User: How can a nanobody grip a site built largely from loops, where charged side chains and bare glycine backbone lie beside hydrophobic patches? The target is a bacterial 6-hydroxymethylpterin diphosphokinase MptE-like domain-containing protein.

Target sequence: MQKYKDRHKGQRCFIIGNGPSLRQMDLGPLNNEFTFGLNRIYLIFPKHGFSTTYFVSVNRLVIEQCSQEILALTMPRFISWYARDYLGFAPNLFYVRDPNDGTLGFSTDPGKRIWEGATVTYVAMQLAFYMGFQQVILIGVDHSFATTGVPHKVVTSTGNDPDHFDPGYFGKNFRWQLPDLEASELFYRQAKQYFEDVGREIVDATVGGKLNVFRKVEFNTLY

Starting nanobody: QVQLVETGGGLVQPGGSLRLSCTASGYKIDEDAMNWVRQAPGKGLEWLSGISGGSGKIYYVDSVKGRFTISRDNAKNTLYLQMNSLQPDDTAVYFCARVEGPRDTSGFRIYWGQGTQVTVSS

Predicted complex (target, then binder):
Amino acid sequence: MQKYKDRHKGQRCFIIGNGPSLRQMDLGPLNNEFTFGLNRIYLIFPKHGFSTTYFVSVNRLVIEQCSQEILALTMPRFISWYARDYLGFAPNLFYVRDPNDGTLGFSTDPGKRIWEGATVTYVAMQLAFYMGFQQVILIGVDHSFATTGVPHKVVTSTGNDPDHFDPGYFGKNFRWQLPDLEASELFYRQAKQYFEDVGREIVDATVGGKLNVFRKVEFNTLY
Amino acid sequence: QVQLVETGGGLVQPGGSLRLSCTASGYKIDEDAMNWVRQAPGKGLEWLSGISGGSGKIYYVDSVKGRFTISRDNAKNTLYLQMNSLQPDDTAVYFCARVEGPRDTSGFRIYWGQGTQVTVSS
Repeated sequence: MQKYKDRHKGQRCFIIGNGPSLRQMDLGPLNNEFTFGLNRIYLIFPKHGFSTTYFVSVNRLVIEQCSQEILALTMPRFISWYARDYLGFAPNLFYVRDPNDGTLGFSTDPGKRIWEGATVTYVAMQLAFYMGFQQVILIGVDHSFATTGVPHKVVTSTGNDPDHFDPGYFGKNFRWQLPDLEASELFYRQAKQYFEDVGREIVDATVGGKLNVFRKVEFNTLY
Repeated sequence: QVQLVETGGGLVQPGGSLRLSCTASGYKIDEDAMNWVRQAPGKGLEWLSGISGGSGKIYYVDSVKGRFTISRDNAKNTLYLQMNSLQPDDTAVYFCARVEGPRDTSGFRIYWGQGTQVTVSS
């Protein structure tokens, strides 16, 4: 972890959420950018001929069901500490720990702890902050779901996934947890404040997204 | 039935102090983490401080460190926020929030109080 502190001072990165809006975007320009990929983002890699600079996954169900795919990745991966017994130790595999104590914080040192918040995107924001990124640009953070229910409820998919960029993302028999969109906004506002307090920023380039926390920019104007 | 009731808000001059209280019923205040969150006029929710259940580990957002102090009194089942050196931009509705204990797919919840208004004005 220490080797990543301020590694990207003054630089920009993209955090790539997995929303269906990614299907509308030309991601080719991201080959020249620093990027954070989340959870099953690797399903998009063959189509666009790239991989992300960093990878983050902290959800137990995702890691349990996708452990072999995660182990096949080669970029630096930041994974929940609880999964160390599933994934073991490997090159470019780093563990981050949330003691899950119910506090609602933001970490300036993920090597000591992180707050998982309500979304893996928030974990990536903490890592990007620690790495010194001046600007964080969100794409694929649609902030809406067709599947409904009580937040955190485990559901088992019965067919195509309408809530992500790939219909097989959470395909048949995949178990996953419903998002807590309201709680995620509290955490996103906290990340915004941490960045802005030091003259840095998070901006939202998601096409058609419903997240109203960050300044909106058009993706095609960024390159 | 879990209930959280905030009290202690009011009008105060810049530089002044207030102590907010949050009285819990339906559970013991040290079983779960307790947090203070505020909402300024026309803005979203802003987390300020938290105290973990059991161990009582305390965290603050950087903007209030040194001015605000979170504490709890388990005998009175009450969470406190001591706010010193108040400024106009501290004007907000202040909420206490309980985050229910260890998470599984059915148990992770945030319970909110009704809020108490703090107004800092000359």

Model: It has to satisfy polar groups while fitting closely around nonpolar ones. All structures and binding outcomes here are computed, not measured. Numbering runs sequentially along each chain, without an antibody scheme. At the start, all three CDRs meet the target loop spanning N100 to G105, while the framework reaches helical target residues L186, Q190 and Y194.

User: What does G101I do in the binder's CDR3?

Model: Predicted affinity increases, and this mutant becomes the incumbent. Glycine has no steady partner, whereas isoleucine rests against target N100 and G102, plausibly covering unused surface. Binder D62 also gains packing and a backbone hydrogen bond with target Y194.

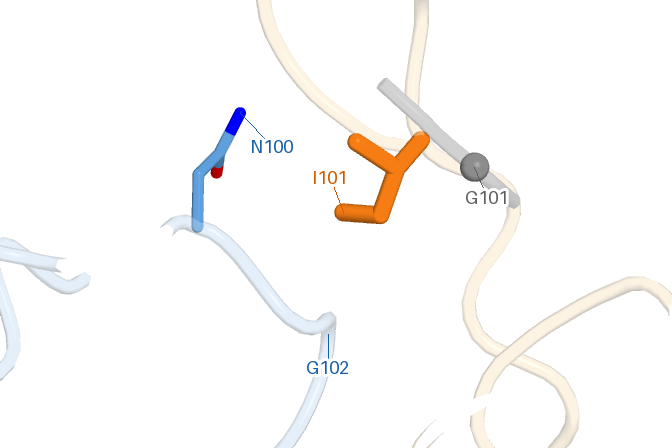
G101I beside target N100 and G102, with the old side chain gray, the new one orange and target residues blue. Each close-up shows one of several predicted models, with close polar atoms joined by dashes; a bond that most other predictions lack is treated as absent in the text.

User: And S52A, in CDR2?

Model: It strongly outperforms the incumbent in silico and is carried forward. Both side chains touch target D101, and binder F108 loses contact with target G117, so the contacts don't explain the gain. Perhaps alanine avoids the cost of burying a hydroxyl.

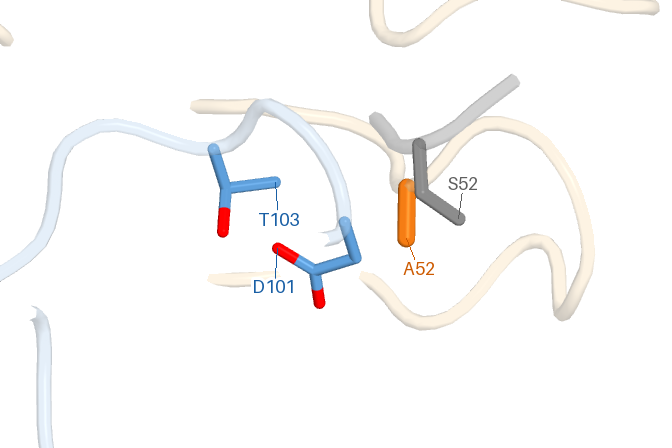
S52A with target D101 and T103.

User: What about A33L, in CDR1?

Model: This mutant is far less likely to bind, by the model. Alanine lies against target G102, but with leucine no reliable complex emerges. A glycine lets its neighbour approach closely, probably leaving little room beyond a methyl group.

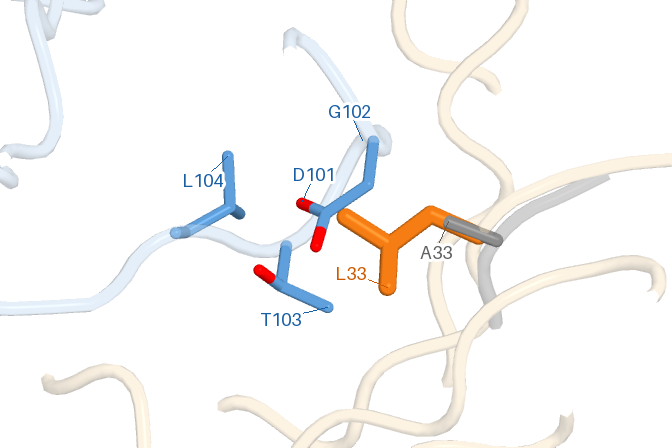
A33L laid onto the earlier pose, with target D101, G102, T103 and L104.

User: Suppose A33H comes with Y59W in CDR2?

Model: Predicted affinity falls steeply. In the incumbent, A33 meets target G102, while Y59 lies across target T103, R113 and W115 and hydrogen-bonds to R113. Both replacements are larger, and tryptophan lacks the hydroxyl. The mutant's placement is uncertain, and this pair cannot apportion blame.

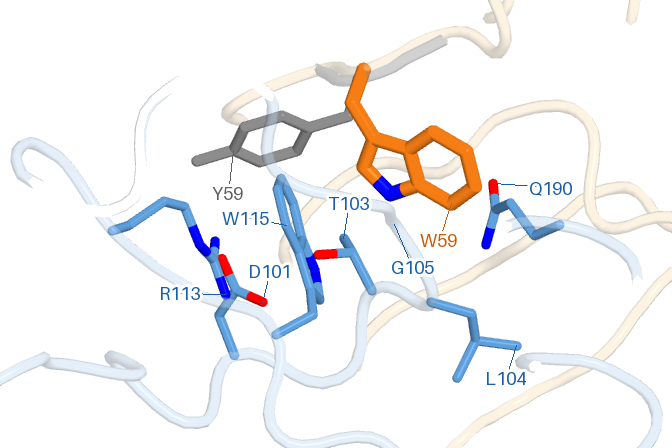
Y59W laid onto the earlier pose, with target residues including T103, R113 and W115.

User: How about N35I in CDR1 with V99I in CDR3?

Model: The pair underperforms badly in silico. Binder I35 still touches target G102 and L104 but cannot make asparagine's hydrogen bond to the G102 backbone. Binder residue 99 leaves those same partners for target N100. The pose shifts, and despite new contacts, including a hydrogen bond from binder W47 to G102, binder A33 loses G102 and W47 loses target G105 and Q190. Either mutation could be responsible.

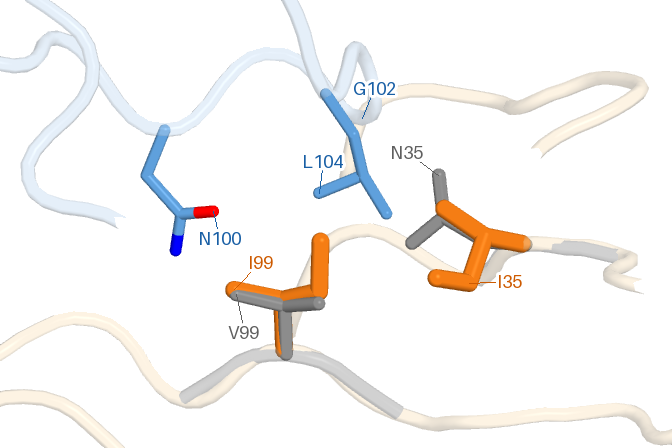
N35I and V99I near target N100, G102 and L104, with the old binder laid onto the new pose.

User: What happens with A52P?

Model: Predicted affinity decreases, so alanine stays. Proline keeps target D101 and adds T103, and binder F108 gains target G117, A118 and H152, but binder D62 loses its hold on target Y194. The rigid ring may alter how the binder sits, so added contacts need not mean a better fit.

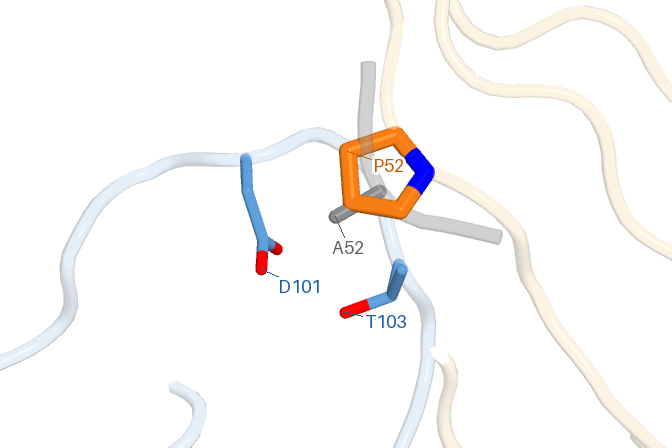
A52P with target D101 and T103.

User: And A33H alone?

Model: By the model, binding becomes much less likely. Alanine's fit against target G102 gives way to an unresolved arrangement, presumably because the imidazole crowds the loop. This mutation is thus damaging even without Y59W.

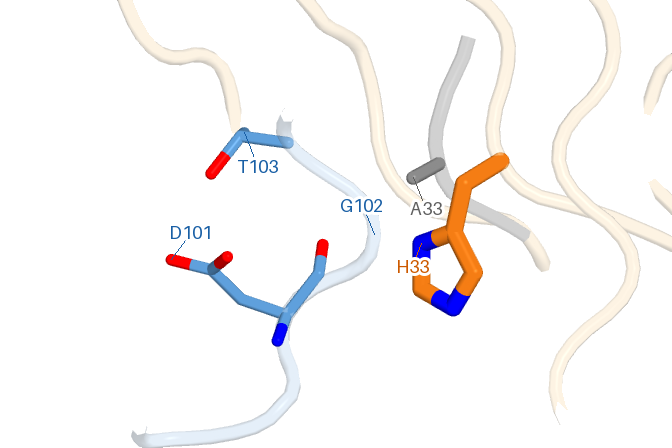
A33H with target D101, G102 and T103.

User: What does V99K do?

Model: It sharply lowers predicted affinity. Valine nestles against target G102 and L104, while the lysine mutant has no dependable pose. A long, charged side chain probably suits that nonpolar contact poorly.

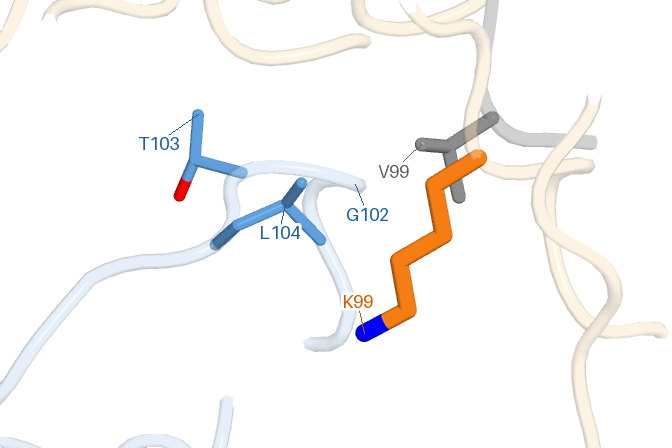
V99K with target G102, T103 and L104.

User: And N35F together with Y59T?

Model: This mutant greatly underperforms in silico, and its position on the target is unclear. Phenylalanine cannot supply the hydrogen bond to target G102, and threonine is probably too short to span target T103, R113 and W115. Their separate costs are unknown.

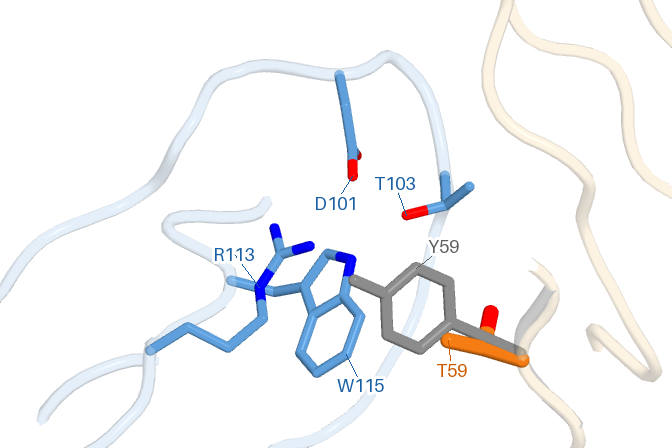
Y59T laid onto the earlier pose, with target D101, T103, R113 and W115.

User: What about I101V and S106L, both in CDR3?

Model: Predicted affinity rises, making this the new incumbent. Valine keeps the contact with target N100. Leucine trades serine's hydrogen bond to target Q177 for packing against R60, L61 and Q177, whose carbon-rich portions could suit it. Binder T105 and F108 gain target N100 and A118 respectively, while binder W47 loses target Q190. The credit belongs to the pair.

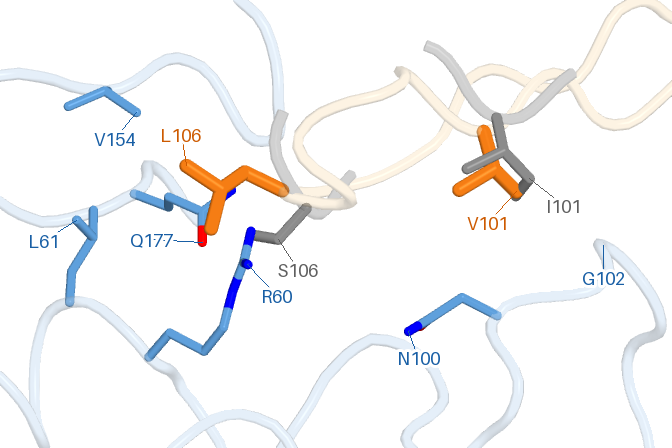
S106L and I101V with target residues including R60, L61, N100 and Q177.

User: What if V101I follows, keeping L106?

Model: The mutant is much less likely to bind, by the model, so valine remains. Isoleucine touches target D101 as well as N100, and the framework gains target Q190 and L186. However, binder D62 loses target Y194, and binder T105 loses N100. Alongside L106, then, valine matters, perhaps because one extra carbon disturbs the binder's seating.

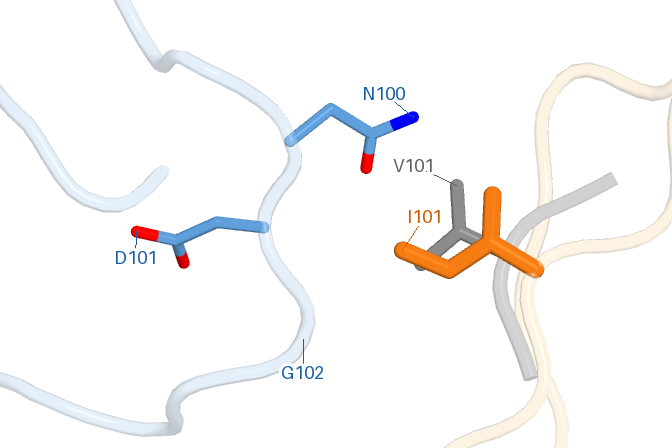
V101I with target N100, D101 and G102.

User: How do A33Q and A52K fare together?

Model: They fall far short of the incumbent in silico, yielding no trustworthy complex. The two alanines sit against target G102 and D101 respectively. Lysine might seem a natural partner for that aspartate, but either longer side chain could overcrowd the loop.

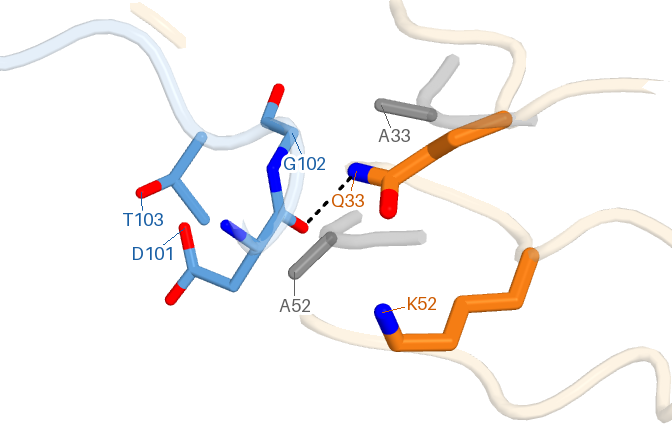
A33Q and A52K with target D101, G102 and T103.

User: And A33Y?

Model: Predicted affinity drops heavily. With an aromatic ring replacing the methyl at target G102, the model cannot place the binder reliably. As with leucine and histidine, size is the likely problem.

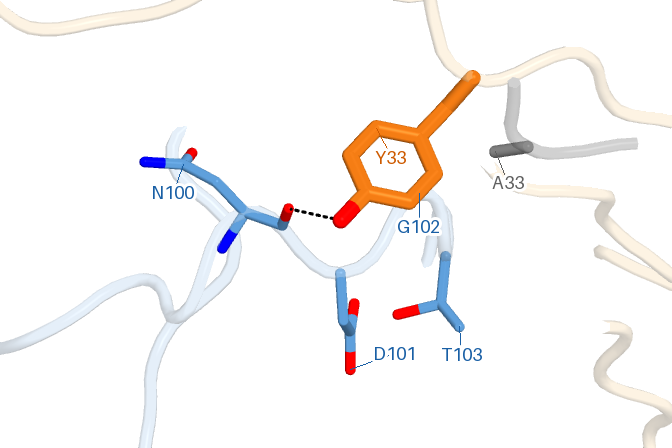
A33Y with target N100, D101, G102 and T103.

User: What does A52F do?

Model: The model makes binding far less likely. Alanine's contact with target D101 has no clear successor, since the pose is uncertain. Serine, proline and phenylalanine all trail alanine, suggesting a preference for a small nonpolar residue with an ordinary backbone.

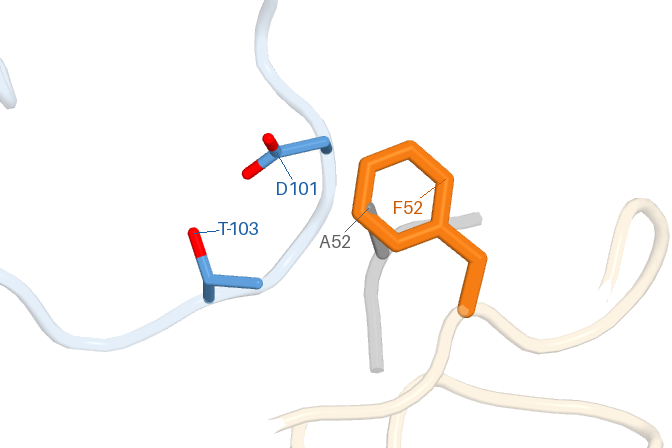
A52F with target D101 and T103.

User: How about G50H with G53H, in CDR2?

Model: Together they underperform by a wide margin in silico. Binder G50 only grazes target T103, while G53 shares a backbone-to-backbone hydrogen bond with target D101. No convincing complex forms with the histidines, either of which might obstruct that close approach.

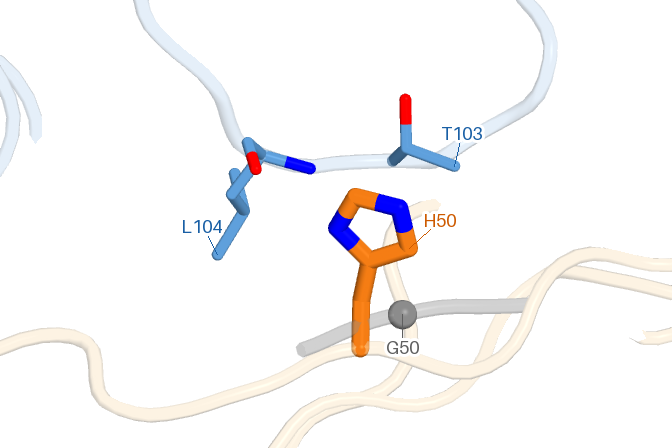
G50H with target T103 and L104.

User: And N35R with I51T?

Model: Predicted affinity decreases greatly, and the pose is unresolved. Binder N35 hydrogen-bonds to target G102 and touches L104, where arginine may be too long. I51, in CDR2, merely brushes target T103 but could support the binder's own fold. Neither effect is isolated.

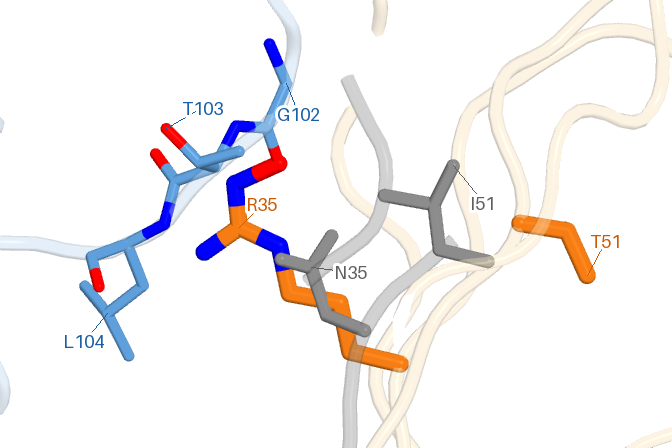
N35R and I51T with target G102, T103 and L104.

User: Which design ranks highest overall?

Model: The incumbent carrying S52A, G101V and S106L relative to the start. It far outperforms the starting design in silico, with a confidently predicted interface.

Final sequence: QVQLVETGGGLVQPGGSLRLSCTASGYKIDEDAMNWVRQAPGKGLEWLSGIAGGSGKIYYVDSVKGRFTISRDNAKNTLYLQMNSLQPDDTAVYFCARVEVPRDTLGFRIYWGQGTQVTVSS

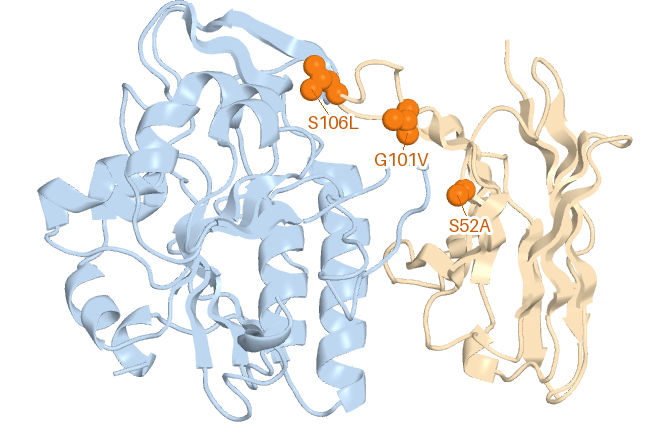
The whole final complex, with the target pale blue, the binder pale orange and side chains differing from the start as orange spheres.

User: What does this target want from a binder?

Model: The predictions favor a close fit around the target's N100 to G105 loop: alanines at binder positions 33 and 52, and compact valines at 99 and, alongside L106, at 101. The favored design also keeps N35 and G53 for hydrogen bonds to the target backbone, and Y59 for aromatic packing and a hydrogen bond to target R113, though these positions change only in paired mutations.

Around that core, binder D104 and T105 hydrogen-bond to target R60, L106 and F108 supply hydrophobic packing, and framework L45, W47, V61 and D62 extend the interface over target L104, L186 and Y194. The predictions disfavor bulk at binder 33 or 52, lysine at 99 and, more tentatively, changes that cost the contact between binder D62 and target Y194.